The binder covered a surface of a GCN5-related N-acetyltransferase from Arcanobacterium where helices, strands and loops met. Acidic side chains lay there among aromatic and aliphatic ones, with a tyrosine-bearing loop alongside. The binder was a nanobody (VHH) that engaged this surface through its three complementarity-determining regions (CDRs).

Target sequence: MKSLDSCVPATIAGYSVRIPPVSWAGRIADFDRGAFGRDAWPESLWRDELGGAERTYLLLEDEPDPLRSLGEIVAVGGVSYYDDAEILTIAVSPHFRRRGIGHQLLAALLNIAEFYGANRAFLEVRAAHKGVQKMYADAGFRQIAVRKRYYSDDDAVVMLRES

Starting binder sequence: QVQLQESGGGLVQPGGSLRLSCAASGFTLGDYNMYWVRQAPEKGLEWVSTINANEGDTYYKDSVKGRFTVSRDNAKNTLYLQMNSLKPEDAAQYYCAAGLPRVVFSFRYRGQGTQVTVSS

This is the structural model for those sequences.
């Protein structure tokens, strides 16, 4: 019988992949603030998410500092699968962008959702972020709606992928 | 244990007003985007209003702008919807929901709803 661990690749683009423990909520919240600014999730919300059922987060990590046991966070992604799947977040550190990490992380998250039986996946993305929309389109997502002024400074494009 | 509990629904004449409340327990309401959604008979869920996490920007479906006001009291961990100038098309079961910032369909928590009926 397959387990969740068997659905998670050991590496993505050469970086270690793991399901982060709840105790890393603060570390991940700091990373999230750098990626999303005002829209970032605070540590308390990350604790809820990392400890919650029917969702899985993946963290990519560069090699640890020789003086410390923890590496630099390369990327964080998350998916829920309570009913249909939803891509909760994909954030790649600016220092590691343009290496295909986002696409590969997305594929891993979709595999987890499929493992739990979800046949459809939804997400939203800023209308101005055309490159991100193309990444999702290449993965089989298509636009199904626009939510005007959903972000403080932009519309949201809602996308759907059916497997 | 996490709970959202709506209250304040009822029967009102057209043109009347109601104030809905949604009390949250087990999580910090201000960390989440909070939504009011509604469902009328033979229809799916319809988004009504949003108040965003943190800075609390508000958004409304066009048909309710100027008539409905969403607000929250983070100290009381409670979300509100003030509904004025109610119309028959506003009759529905109203739900509050909490979602992650920057995620539109992931309602982490949803209440059981409260019924709003508009009739003469």
């Amino acid at each position: 019988m397959k387990s969740l661990d068997s659905c998670v690749p050991a590496t993505i683009a050469g970086y270690s992949v793991r399901i982060p423990p709840v105790s890393w909520a603060g570390r991940i919240a700091d990373f999230d603030r750098g990626a999303f600014g005002r829209d970032a999730w605070p540590e308390s919300l990350w604790r809820d998410e990392l400890g919650g059922a029917e969702r899985t987060y993946l963290l990519l990590e560069d090699e640890p500092d020789p003086l410390r046991s923890l590496g630099e966070i390369v990327a964080v992604g998350g998916v829920s699968y309570y009913d249909d799947a939803e891509i909760l977040t994909i954030a790649v550190s600016p220092h590691f962008r343009r290496r295909g990490i986002g696409h590969q992380l997305l594929a891993a998250l979709l595999n987890i959702a499929e493992f739990y039986g979800a046949n459809r996946a939804f997400l939203e993305v800023r209308a101005a972020h055309k490159g991100v929309q193309k990444m999702y389109a290449d993965a089989g997502f298509r636009q199904i709606a626009v939510r005007k002024r959903y972000y403080s400074d932009d519309d949201a494009v809602v996308m759907l992928r059916e497997s | 244990q996490v709970q959202l509990q709506e209250s304040g629904g009822g029967l009102v004449q057209p043109g009347g007003s109601l104030r809905l409340s949604c009390a949250a327990s087990g999580f910090t309401l201000g960390d989440y985007n909070m939504y009011w959604v509604r469902q009328a008979p033979e229809k799916g869920l319809e988004w009504v209003s949003t108040i965003n996490a943190n800075e609390g920007d508000t958004y409304y479906k066009d048909s309710v702008k100027g008539r409905f006001t969403v607000s929250r009291d983070n100290a009381k961990n409670t979300l509100y919807l003030q509904m004025n100038s109610l119309k028959p098309e506003d009759a529905a079961q109203y739900y509050c929901a909490a979602g992650l910032p920057r995620v539109v369909f992931s309602f982490r928590y949803r209440g059981q709803g409260t019924q709003v009926t508009v009739s003469s």

Residues were numbered sequentially along each chain, not by an antibody scheme. All structures and binding effects were a prediction model's estimates, presumably sensible but never measured. Each variant was made from, and compared with, the best design up to that point, called the reference.

## Variant 1: V104I

Binder Val104, in CDR3, lay against target Glu124, Arg147 and Tyr150, with a backbone hydrogen bond to Glu124. For the V104I variant, the predicted strength of binding grew, and the edit was carried forward. Isoleucine kept those contacts, and binder Ser106 gained a hydrogen bond to target Glu86. The extra carbon probably filled the space more completely.

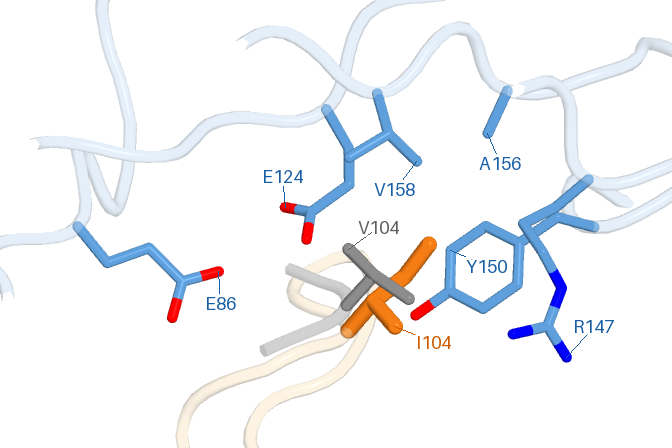
V104I, with the old side chain gray, the new one orange, and target residues including Glu124, Arg147 and Tyr150 blue. Each close-up shows one of several predicted models, with close polar atoms joined by dashes; the discussion ignores those that don't recur across predictions.

## Variant 2: V103W

Binder Val103, in CDR3, touched target Glu86 and Leu88, and its backbone bonded to Tyr150. The V103W variant was set against the reference, and its predicted binding was found to be far inferior. Tryptophan additionally reached target Leu123 and Glu124 and bonded to the Leu88 backbone, but binder Phe105 lost its backbone hydrogen bond to target Glu86. The large ring may have displaced the neighboring stretch of CDR3.

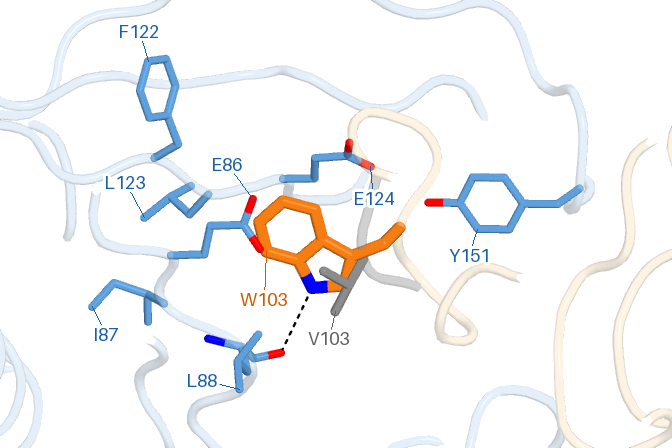
V103W beside target Glu86, Leu88, Leu123 and Glu124.

## Variant 3: L100F

Binder Leu100, in CDR3, rested on target Trp41, Leu45 and Glu49. Versus the reference, the L100F variant was predicted to be much the weaker binder. Phenylalanine added target Leu88, but the hydrogen bonds from binder Tyr32 to target Asp48 and from the binder Pro101 backbone to target Trp41 disappeared. A rigid ring probably fitted this patch only by shifting its neighbors.

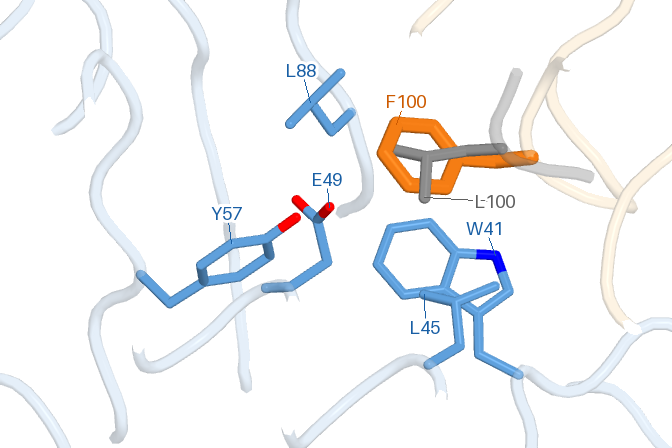
L100F among target Trp41, Leu45, Glu49 and Leu88.

## Variant 4: R108V

Binder Arg108, in CDR3, formed a salt bridge with target Glu49 and lay against Arg55 despite their like charges. The R108V variant, set against the reference, was a far weaker binder in the prediction. Valine made no stable target contact, and binder Ile104 and Phe105 lost backbone hydrogen bonds. The salt bridge had presumably helped hold the loop in place.

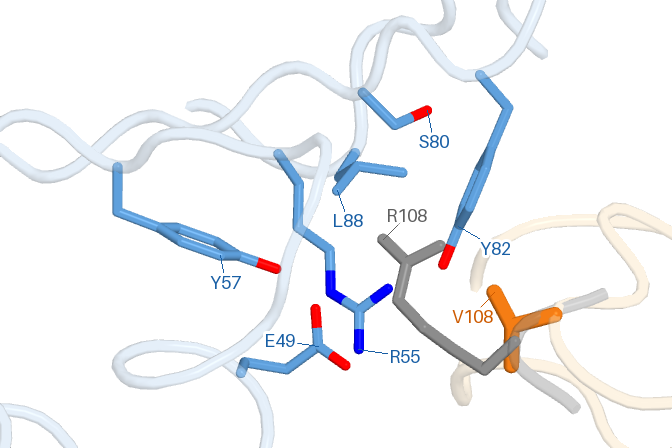
R108V near target Glu49 and Arg55.

## Variant 5: S106V

Binder Ser106, in CDR3, hydrogen-bonded to the target strand residues Ser80 and Glu86. For the S106V variant, computed binding strengthened, and the edit joined V104I in the reference. Valine gave up those bonds and settled against target Glu86 and Leu88, while binder Phe105 lost its backbone bond to Glu86. Covering nonpolar surface may have been worth more than hydrogen bonds that water could also supply.

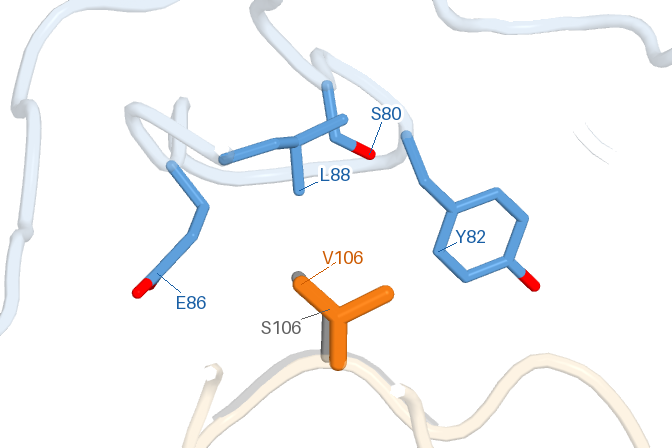
S106V beside target Ser80, Glu86 and Leu88.

## Variant 6: V103T/V106R/R108Q

Binder Val103 and Val106 both touched target Glu86 and Leu88, while binder Arg108 paired with target Glu49. When the V103T/V106R/R108Q variant was compared with the reference, its modelled binding proved far inferior. Threonine kept the old contacts, but the new arginine approached positively charged target Arg147, and glutamine only grazed target Arg55 and Leu88. Repulsion, lost packing and the missing salt bridge could each have contributed.

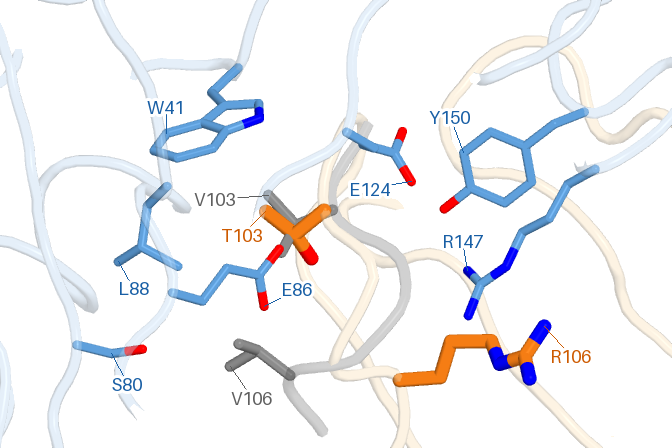
V103T and V106R with target Glu86, Leu88 and Arg147.

## Variant 7: D31F/L100H/R102M

Binder Asp31, in CDR1, hydrogen-bonded to target Ser44, and binder Leu100 covered target Trp41 and Leu45. Binder Arg102, in CDR3, formed a salt bridge with target Asp32, bonded to Thr89 and the Asp39 backbone, and lay against Phe36, Trp41 and Tyr151. Versus the reference, the D31F/L100H/R102M variant was expected to bind far more weakly. It could not be placed reliably on the target. Losing the arginine's network was a plausible cause, although the edits were not separated.

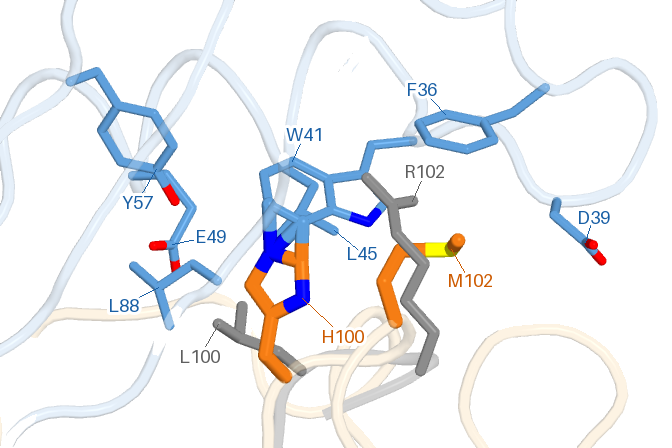
R102M and L100H with target Phe36, Asp39, Trp41 and Leu45.

## Variant 8: I104K

Binder Ile104 contacted target Glu124, Arg147 and Tyr150, with backbone bonds to Glu124 and Tyr150. The I104K variant, set against the reference, was computed to be a much weaker binder. Lysine touched only target Tyr151 and formed no salt bridge with Glu124. Despite that nearby acid, the position seemed to need nonpolar packing, and target Arg147 may have repelled the charge.

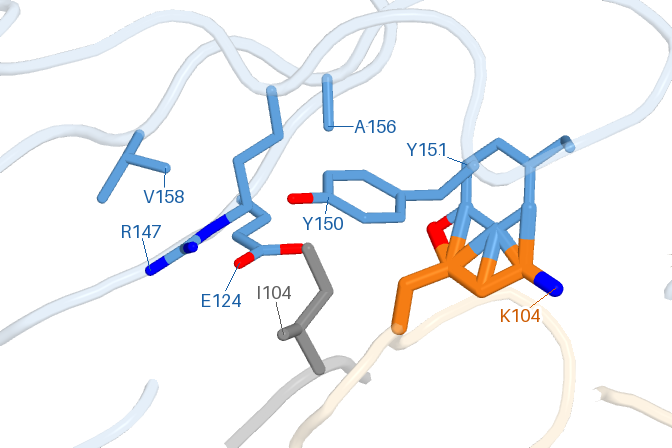
I104K near target Glu124, Arg147, Tyr150 and Tyr151.

## Variant 9: Y32W/L100Q/P101Y

Binder Tyr32, in CDR1, touched target Leu45 and bonded to Asp48. Binder Leu100 and Pro101 covered target Trp41 and Leu45. For the Y32W/L100Q/P101Y variant, the predicted strength of binding shrank sharply. No dependable arrangement of the complex emerged. All three edits altered partners of target Leu45, so together they may have disrupted that hydrophobic patch.

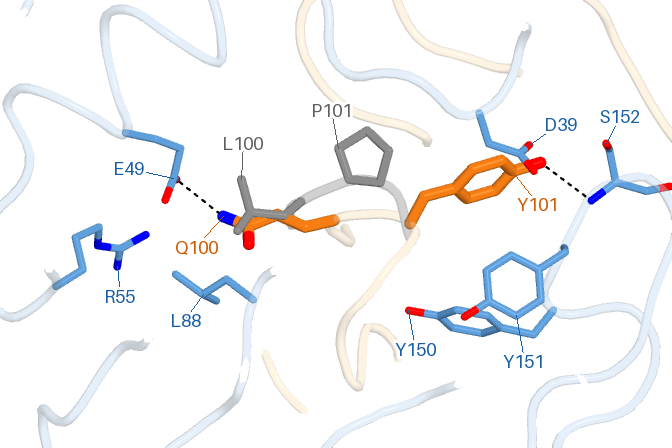
L100Q and P101Y with target Asp39, Glu49, Leu88 and Tyr150.

## Variant 10: V106I

Binder Val106 sat against target Glu86 and Leu88. The V106I variant was set against the reference, and its predicted binding was about the same, so valine stayed. Isoleucine touched only Glu86, while binder Phe105 regained its backbone bond to that residue and binder Arg102 lost contact with target Tyr151. These small changes apparently cancelled.

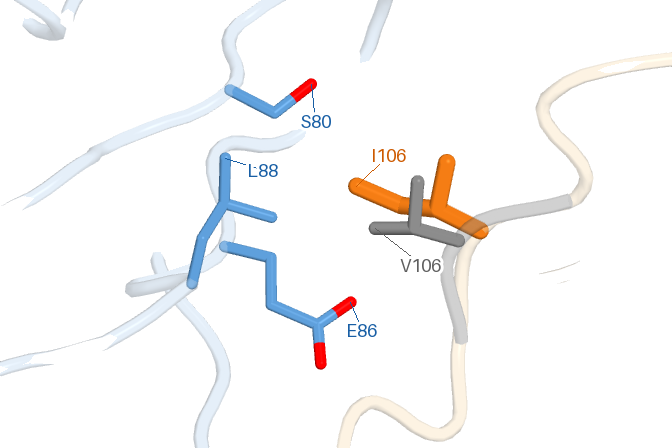
V106I beside target Ser80, Glu86 and Leu88.

## Variant 11: F27Y/R102Y/R108D

Binder Phe27, in CDR1, only brushed target Asp48, whereas binder Arg102 and Arg108 paired with target Asp32 and Glu49, respectively. Versus the reference, the F27Y/R102Y/R108D variant was by far the weaker predicted binder. Its position on the target was uncertain. Removing both positive charges and adding a negative one probably suited this acidic surface poorly.

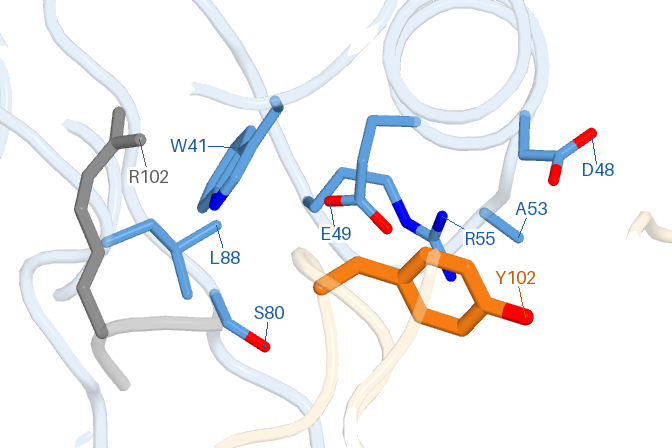
R102Y, laid onto the reference pose, with target Trp41, Asp48, Glu49 and Arg55.

## Variant 12: T28I/N33D/D57M

In the binder's CDR1, Thr28 and Asn33 made only glancing contact with target Ser44 and Tyr150, respectively. Binder Asp57, in CDR2, had no consistent partner. The T28I/N33D/D57M variant, set against the reference, was predicted to be a stronger binder, and all three edits were carried forward.

Binder Ile28 remained peripheral, but binder Asp33 hydrogen-bonded to target Tyr150, and binder Met57 rested on target Ser152. Binder Glu55 and Tyr59 gained bonds to the same target loop, while binder Val103 and Ile104 lost backbone bonds to target Tyr150 and Glu124, respectively. Fuller engagement of that loop probably explained the gain, although no single edit could be credited.

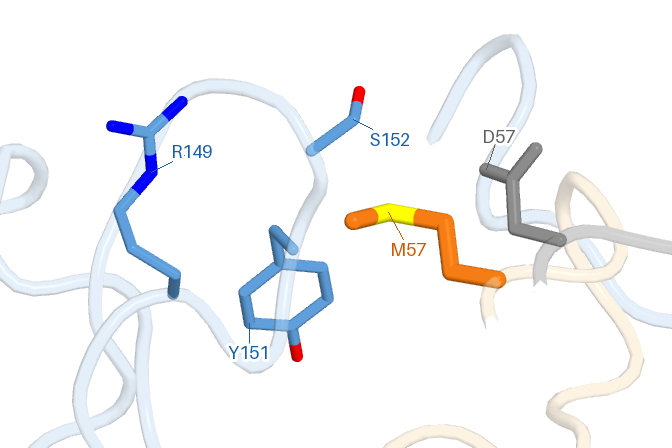
D57M beside target Arg149, Tyr151 and Ser152.

## Variant 13: I28T/P101R/R108D

Binder Ile28 skimmed target Ser44, binder Pro101 lay on target Trp41 and Leu45, and binder Arg108 paired with target Glu49. For the I28T/P101R/R108D variant, modelled binding strength fell steeply. The prediction gave no trustworthy placement. A charge on the hydrophobic patch and an acid facing Glu49 were both plausible liabilities.

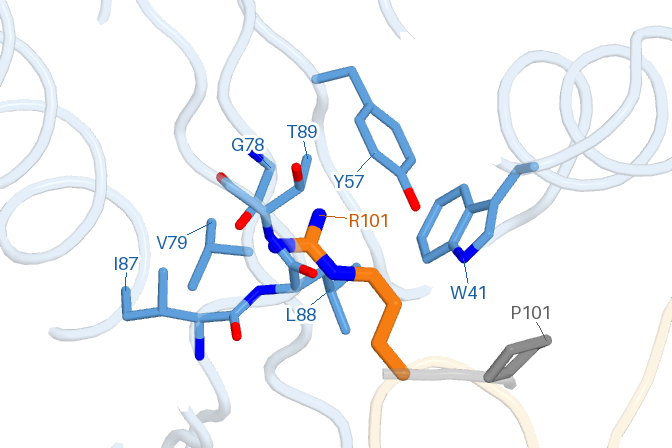
P101R, laid onto the reference pose, with target Trp41, Tyr57, Leu88 and Thr89.

## Variant 14: P101Y

Besides touching target Trp41 and Leu45, binder Pro101 formed a backbone hydrogen bond with Trp41. The P101Y variant was compared with the reference, and its computed binding was found to be far inferior. With no reliable complex, new contacts could not be assigned. Proline is compact and restricts the backbone, so tyrosine may have both crowded the patch and loosened CDR3.

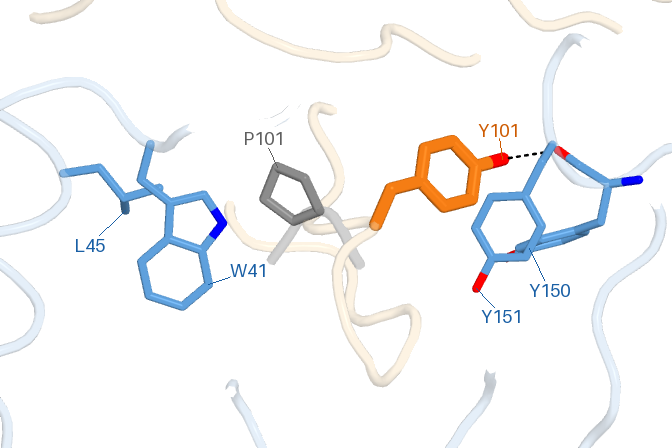
P101Y with target Trp41, Leu45, Tyr150 and Tyr151.

## Variant 15: R108E

Binder Arg108 still lay against target Arg55 and formed its salt bridge with Glu49. Versus the reference, the R108E variant was expected to be much the weaker binder. Its binding geometry was unresolved. Glutamate might in principle have paired with Arg55, but the result suggested that complementing Glu49 mattered more.

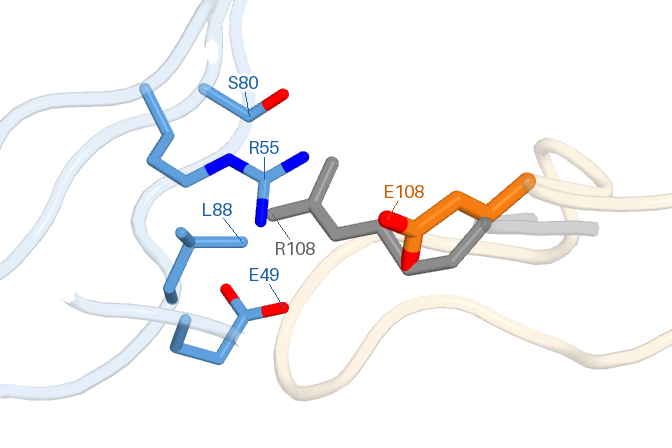
R108E, laid onto the reference pose, near target Glu49 and Arg55.

## Variant 16: M57A/I104Y/R108Y

Binder Met57 touched target Ser152, and binder Arg108 paired with target Glu49. Binder Ile104 now lay against target Glu124 and Val158, with a backbone bond to Glu86. The M57A/I104Y/R108Y variant, set against the reference, was modelled as a far weaker binder. It found no convincing position on the target. Lost methionine packing, crowding at position 104 and the absent salt bridge were all possible causes.

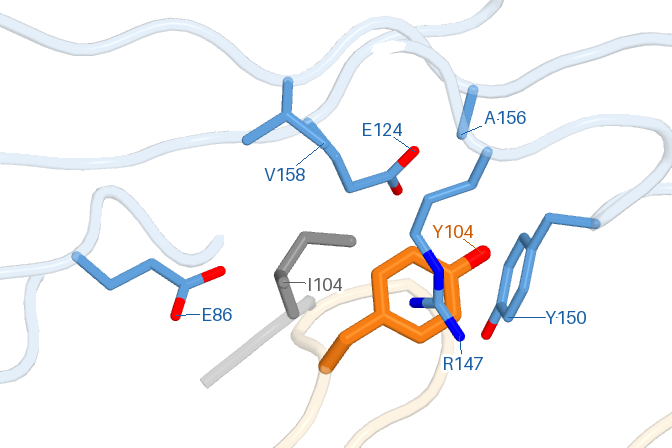
I104Y, laid onto the reference pose, among target Glu86, Glu124, Arg147 and Val158.

## Variant 17: D33A/R102K/F105Y

Binder Asp33 bonded to target Tyr150, and binder Arg102 held its network around target Asp32, Trp41 and Thr89. Binder Phe105, in CDR3, touched target Phe122 and made a backbone bond to Glu86. For the D33A/R102K/F105Y variant, the predicted strength of binding shrank greatly. Alanine had no lasting contact, lysine merely touched target Asp39 and Tyr151, and tyrosine kept Phe122 but moved its backbone bond to target Glu124. Positive charge alone did not reproduce the arginine's contacts, though the other edits may have shared in the decline.

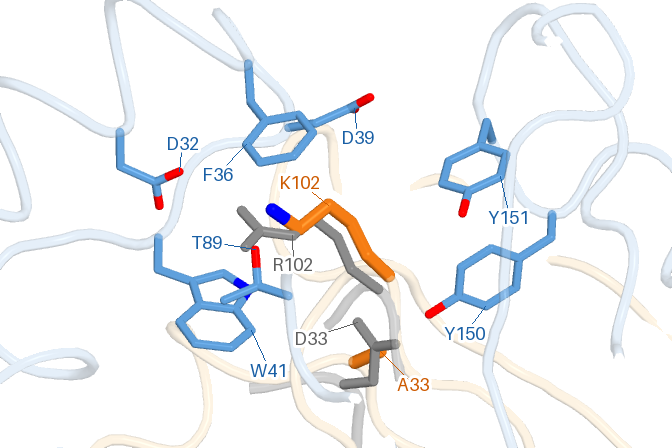
R102K and D33A with target Asp32, Asp39, Thr89 and Tyr150.

## Variant 18: N54S/F105I/V106Y

Binder Asn54, in CDR2, lightly touched target Arg38, Asp39 and Tyr151. Binder Phe105 rested on target Phe122, and binder Val106 on target Glu86 and Leu88. The N54S/F105I/V106Y variant was set against the reference, and its predicted binding proved far inferior. Serine had no stable partner, isoleucine met target Glu86 and Phe122, and tyrosine left Leu88 for target Ser80 and Arg55, hydrogen-bonding to the latter. These contacts did not readily explain so large a loss.

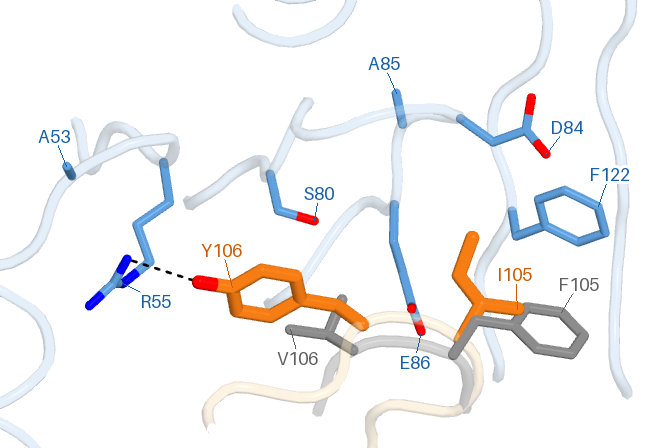
V106Y and F105I with target Arg55, Ser80, Glu86 and Phe122.

## The best design and the target's preferences

Variant 12 was the best overall. It carried T28I/N33D/D57M/V104I/S106V, had a confidently modelled interface, and was predicted to bind far better than the starting design.

Final binder sequence: QVQLQESGGGLVQPGGSLRLSCAASGFILGDYDMYWVRQAPEKGLEWVSTINANEGMTYYKDSVKGRFTVSRDNAKNTLYLQMNSLKPEDAAQYYCAAGLPRVIFVFRYRGQGTQVTVSS

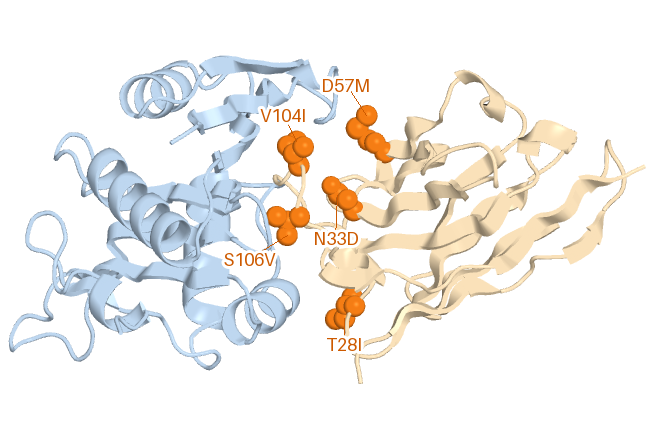
The final complex, with the target pale blue, the binder pale orange and side chains differing from the start as orange spheres.

The predictions favored an interface carried by CDR3, with a nonpolar stretch between two arginines. Binder Arg108 paired with target Glu49, and binder Arg102 with target Asp32, although Arg102 was only edited alongside other residues. Between them, binder Leu100 and Pro101 suited target Trp41 and Leu45. The target strands favored compact branched side chains on the binder: valine at 103, isoleucine at 104, and valine or isoleucine at 106. Binder Phe105 covered target Phe122 but was never varied alone. Outside CDR3, binder Asp33 and Met57, favored as a group with Ile28, extended contact to the target loop around Tyr150 and Ser152.

The predictions disfavored aromatic bulk at binder positions 100, 101 and 103, lysine at 104, and every variant that replaced either arginine. Extra contacts from a larger side chain were no assurance of stronger predicted binding, particularly when neighboring backbone hydrogen bonds were lost.